User: The target is the toxin RelE3, from Methanomicrobia.

Target sequence: MYSILYSPGARRDLQKLPIDVAKRIVTAIREIQDDPKAHAKKLKGSPKSPLYSLRIGEYRVIMSIDGDKLIIFVIEVGHRSVIYRKS

Starting minibinder: YEQQIKNLIKQFHKDVKAAGKDETMVETLVLIRHGQIDDLVEKAGTAEAKALLKDFLKQAAEAMAAVRAANQ

Predicted structure:
């Protein structure tokens, strides 16, 4: 089972959300803890340290997943509409 | 800033008590209060503020241990 760590940035992101939303996000991350790579989508363009995205309703969680150390490192949490900006 | 940190710690304990056996709620509260206290410690930049953060982290670990034990 993976250990879950939160970056200082992720904690700052969570503190800005309503408590019930933050709890939903924490719950969703715990639910994938057994096999996080099976449930998160790998982000392109990260060859050295691949990043993963997990969608939770209107929100996304960006994390790194280390299969050797069994660590999920939560990097940021953001509203899904942030991607809404045109590429 | 130190008084604001003390107030957040008081609020944390009230919220943890209200959460009861809800382990995920306690974990969420820890994360949120840690983020809020980190911000205030950075602004204060004092040894007292850093000591309050250290106290909070110890108390948060105790709260997590307690709720996990209650759910056995």

Advisor: Every structure and every change in binding described here is predicted, not measured.

User: What does L31M do to the binder in the first trial?

Advisor: Predicted affinity decreases sharply. The binder's L31, on helix 2, nestles against the target's Y6, R11 and L14, whereas the methionine variant has no reliable bound structure. This patch may need leucine's compact, branched shape more than a long, flexible chain.

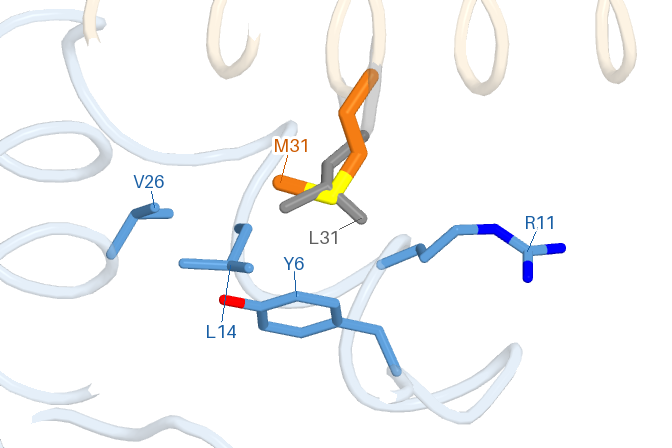
L31M near the target's Y6, R11, L14 and V26, with the old side chain gray, the new one orange and target residues blue. The close-ups each come from a single predicted structure, whose polar contacts are dashed; the discussion ignores those that don't recur across predictions.

User: What about E23L, L31F and I32G together?

Advisor: They greatly underperform in silico, so the starting design remains the parent, meaning the best so far. Its E23 forms a salt bridge with target R30, and its I32 rests on target Q15. The swaps remove that charge, enlarge position 31 and put helix-weakening glycine at 32. The variant cannot be placed with confidence, and any of these could be responsible.

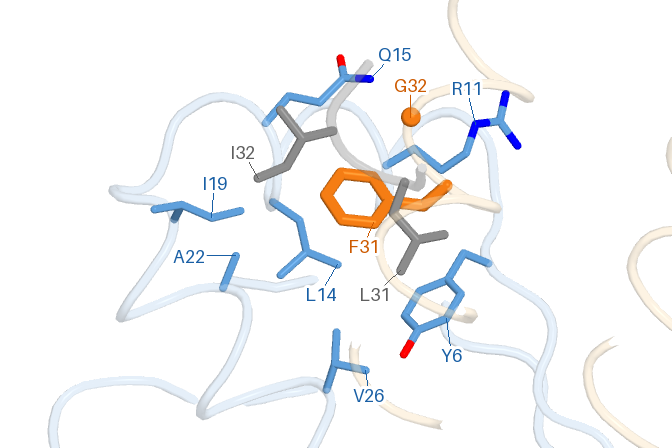
L31F and I32G beside the target's Y6, R11, L14 and Q15.

User: And E23W, T28F and D39Q?

Advisor: There is a large decrease in predicted affinity. In the parent, T28 lies against the target's A22 and K23, while D39 pairs with target R12 and hydrogen-bonds to target Q15. No trustworthy complex emerges, perhaps because the acids at 23 and 39 both disappear from opposite arginines.

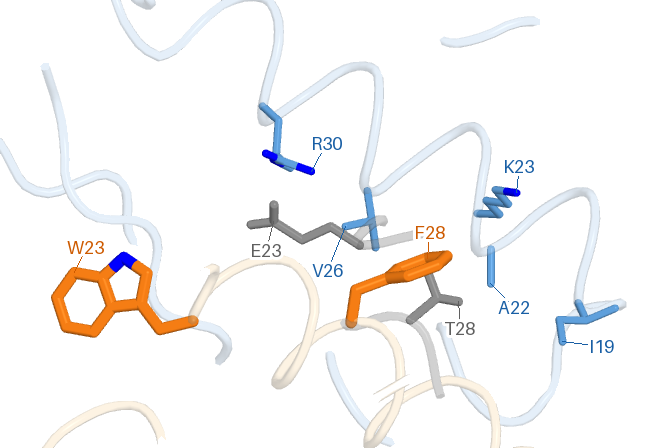
T28F and E23W with the target's A22, K23, V26 and R30.

User: How do E23Q, T28M and H34Q fare?

Advisor: This variant underperforms the parent by far in silico. The binder's H34 originally leans on target R11 and hydrogen-bonds to it. Whether glutamine can do likewise is unknown, since the new binding mode is uncertain. Neutralizing E23 or lengthening T28 could also hurt the binder.

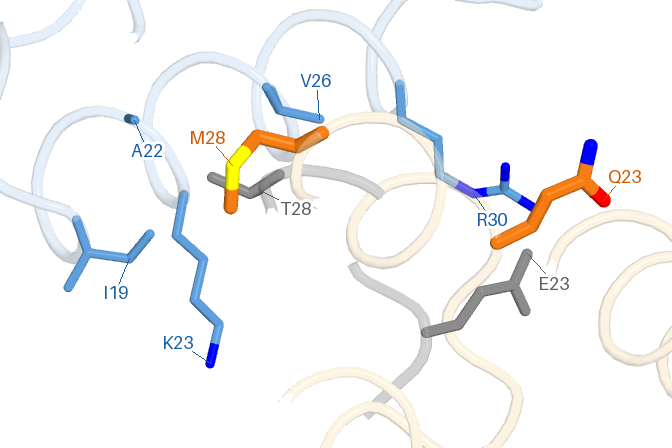
T28M and E23Q facing the target's A22, K23, V26 and R30.

User: What happens with T24F, E27W and Q36S?

Advisor: Predicted affinity decreases steeply. The parent's T24 touches the target's K23, V26 and T27 and hydrogen-bonds to R30. Binder E27 meets target V26 and forms a salt bridge with R30, while binder Q36 contacts target Q15, partly through a backbone hydrogen bond. The variant has no dependable placement; crowding by the rings and the lost charge are plausible causes.

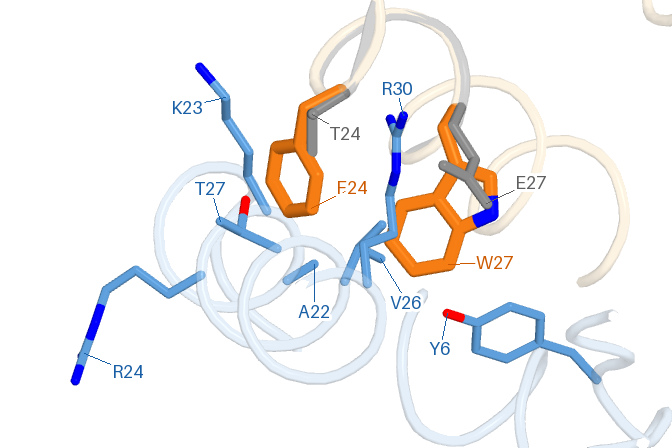
T24F and E27W laid onto the parent's pose, near the target's K23, V26, T27 and R30.

User: What of T24L, T28W and I32Y?

Advisor: In silico, they underperform badly. Larger side chains replace those that fit against the target's surface from Q15 to R30, and no convincing complex results. There may be too little room, though no single swap can be blamed.

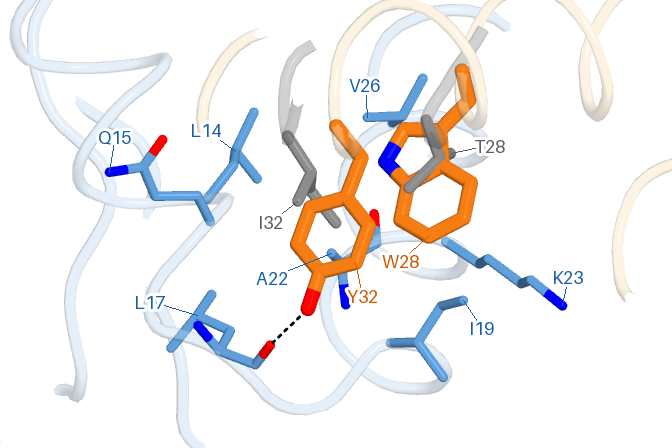
T28W and I32Y by the target's Q15, I19, A22 and K23.

User: And E27T, I32S and H34E?

Advisor: Predicted affinity again decreases greatly. The binder's S32 still reaches target Q15, but its T27 only grazes V26 and R30 on the target, losing the salt bridge. Binder E34 gains a bridge to target R11 as binder D38 loses its own. Target I19 shifts from the binder's M25 to T28, and Q15 loses its hydrogen bond from binder D39. The missing bridge to R30 is a reasonable, unproven suspect.

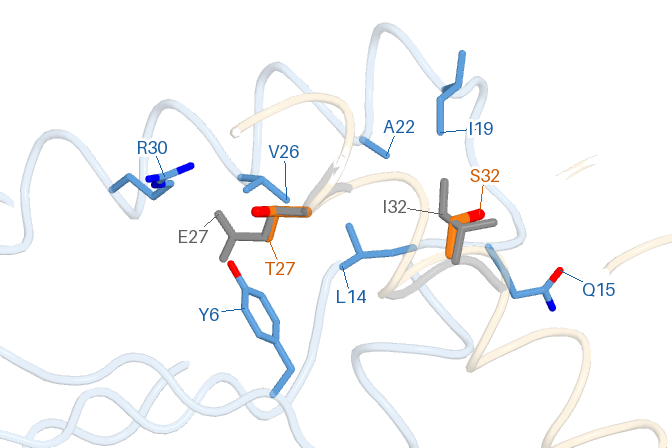
I32S and E27T with the target's Q15, V26 and R30.

User: How about T24S, E27Y and D39N?

Advisor: The combination underperforms in silico by a wide margin. It removes acids that pair with the target's R30 and R12 and trims a methyl group from binder position 24. The bound arrangement becomes uncertain, possibly through weaker charge complementarity.

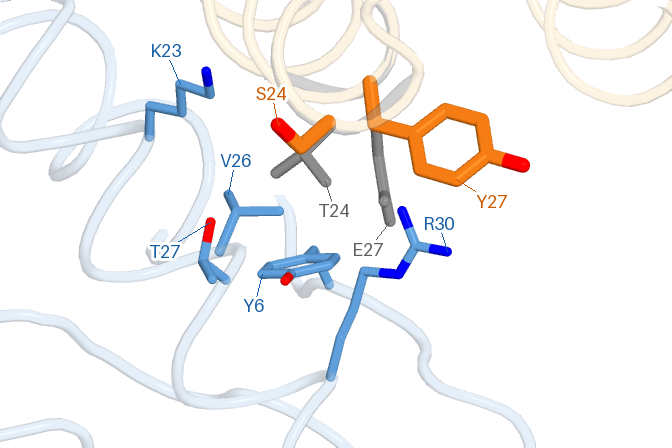
T24S and E27Y laid onto the parent's pose, beside the target's K23, V26, T27 and R30.

User: What does L31W do alone?

Advisor: It brings a large decrease in predicted affinity. Leucine's fit against the target's Y6, R11 and L14 gives way to an unreliable model. With methionine also disfavored, the site seems to select for shape beyond simple hydrophobicity.

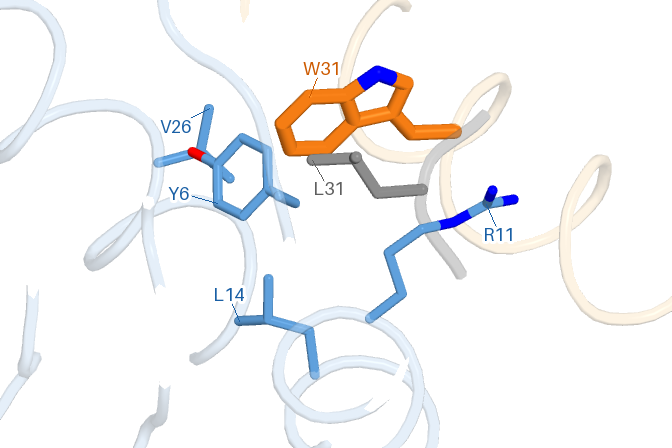
L31W among the target's Y6, R11, L14 and V26.

User: And A47K?

Advisor: Predicted affinity is essentially unchanged, and the parent stays. Neither alanine nor lysine at this spot on the binder's helix 3 keeps contact with the target, which probably explains the indifference.

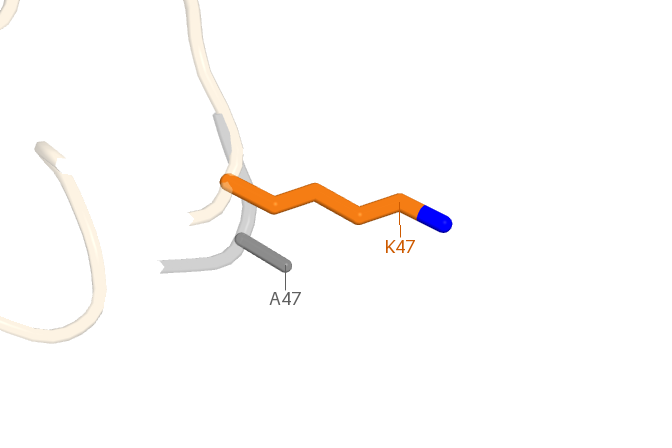
A47K, with no target residue near enough to draw.

User: What comes of Q36Y?

Advisor: It underperforms the parent in silico. Tyrosine preserves both the packing and the backbone hydrogen bond with target Q15, while binder D39 loses its hydrogen bond to that residue. So small a difference does not clearly explain the result.

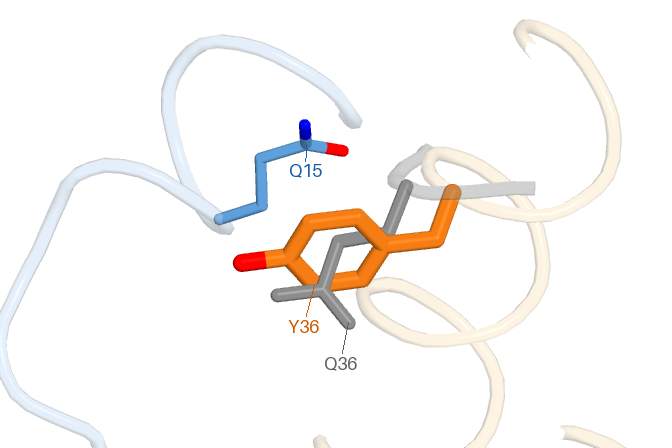
Q36Y next to the target's Q15.

User: How does A66K compare?

Advisor: It performs about level with the parent in silico and is not kept. This is another helix 3 position on the binder with no lasting target contact before or after.

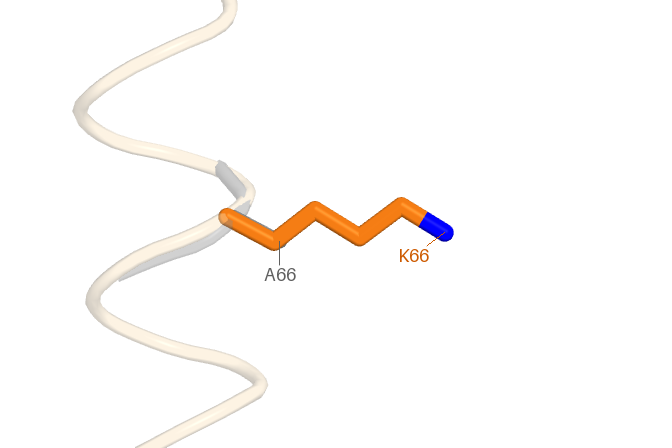
A66K, with no target residue within drawing range.

User: What about E23D, L31F and I32W?

Advisor: Predicted affinity decreases heavily. The acid facing target R30 gets shorter, and aromatic rings replace the aliphatic side chains against the target's Y6, R11, L14 and Q15. No credible complex remains to inspect, but the result is consistent with the other swaps of binder L31.

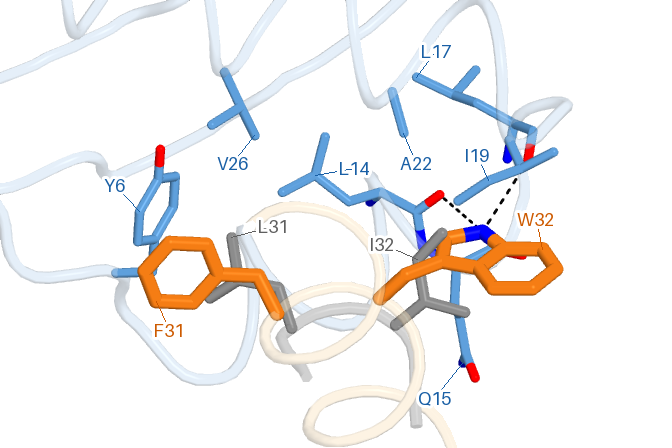
I32W and L31F near the target's Y6, L14, Q15 and I19.

User: And G35S?

Advisor: Predicted affinity increases, and this variant becomes the parent. Glycine on the binder's helix 2 only brushes the target's R11 and Q15; serine settles against both and hydrogen-bonds to Q15. Filling that gap with a small polar group apparently outweighs the losses elsewhere: binder T24 slips off the target's V26 and T27, and binder D39 gives up its hydrogen bond to Q15.

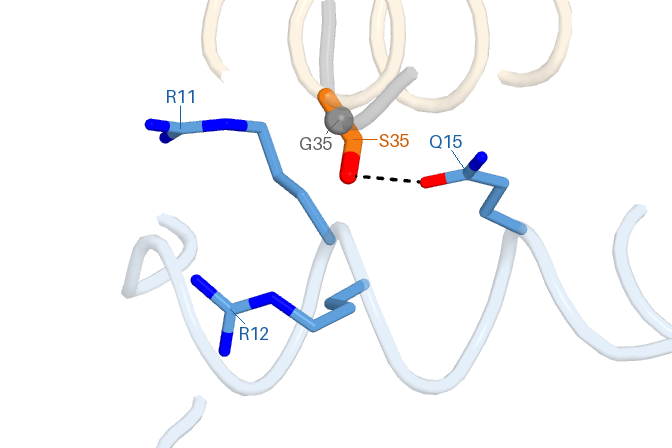
G35S beside the target's R11, R12 and Q15.

User: What does Y1M do on that parent?

Advisor: It outperforms the parent in silico and is carried forward with G35S. Neither residue at the binder's N-terminus steadily touches the target, so the contacts do not explain the gain.

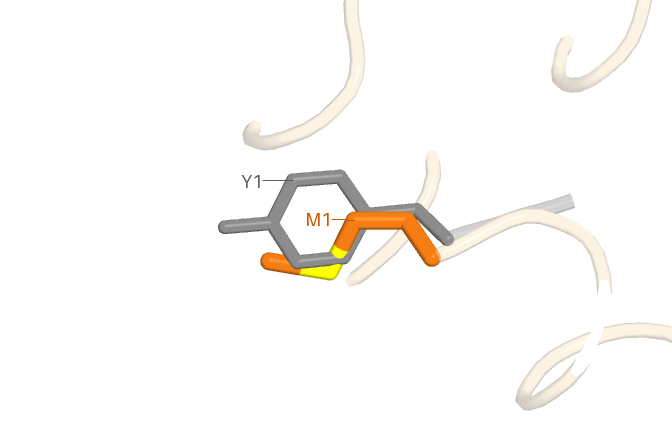
Y1M, with no target residue close enough to show.

User: How about R68K?

Advisor: There is no appreciable change in predicted affinity, so the binder keeps R68. That helix 3 arginine sits near the like charge of target R30, whereas lysine has no regular target contact. Binder T24 also regains the target's V26 and T27, yet these seemingly helpful changes bring no net benefit.

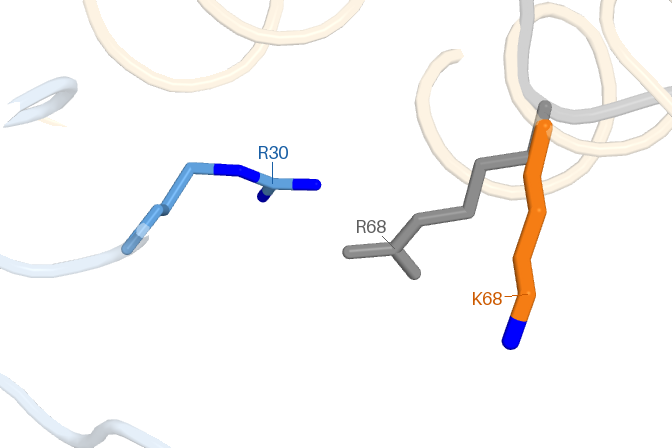
R68K with the target's R30.

User: And T24V, R33K and A47K?

Advisor: Together they increase predicted affinity, and all are kept. In this parent, T24 contacts only target K23; valine, similar in size but nonpolar, lies against the target's K23, V26, T27 and R30. Binder positions 33 and 47 have no sustained target contact either way, and A47K alone is neutral on the earlier parent. T24V is thus the likeliest contributor, though no trial isolates it.

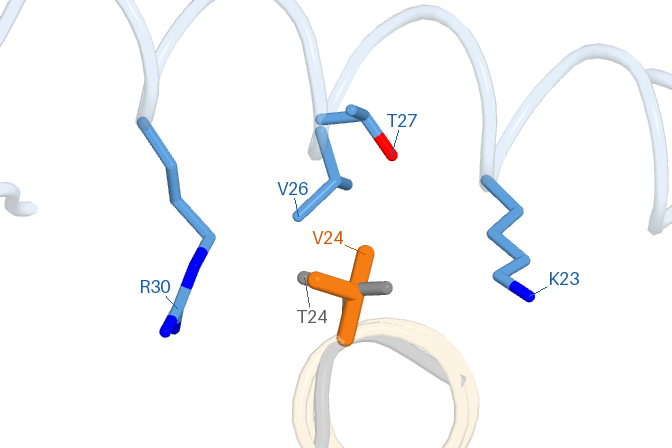
T24V against the target's K23, V26, T27 and R30.

User: Which design is best overall?

Advisor: The one carrying Y1M, T24V, R33K, G35S and A47K. It far outperforms the starting design in silico, and its interface is modelled with confidence.

Final sequence: MEQQIKNLIKQFHKDVKAAGKDEVMVETLVLIKHSQIDDLVEKAGTKEAKALLKDFLKQAAEAMAAVRAANQ

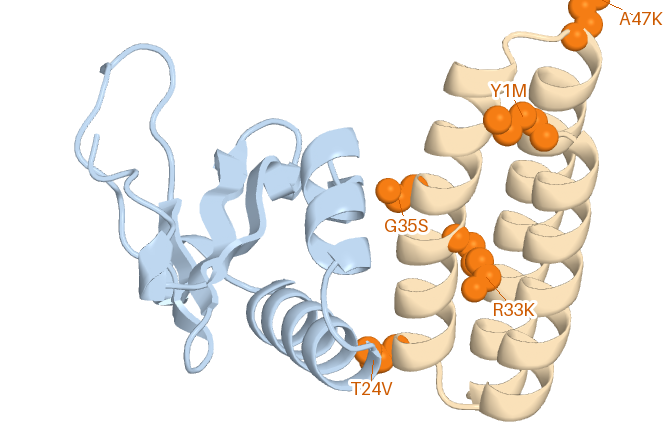
The whole final complex, with the target pale blue, the binder pale orange and side chains that differ from the start as orange spheres.

User: What does this target want from a binder?

Advisor: The predictions favor a helix with a snug, largely nonpolar middle and acids toward both ends. The binder's D22, in the loop just before helix 2, pairs with target K23, its E23 and E27 with target R30, its D38 with target R11 and its D39 with target R12.

Between them, leucine is preferred at binder position 31, against the target's Y6, R11 and L14. Small, polar serine suits binder position 35, facing target Q15, and valine appears to suit 24. The binder's M25 and T28 cover the target's I19, A22 and K23, while its I32, H34 and Q36 flank the target's Q15 and R11.

The predictions disfavor methionine or tryptophan at binder position 31 and tyrosine at 36. They also argue against removing the acids or adding bulky rings at binder positions 24, 27, 28 and 32, although that evidence comes only from combined swaps.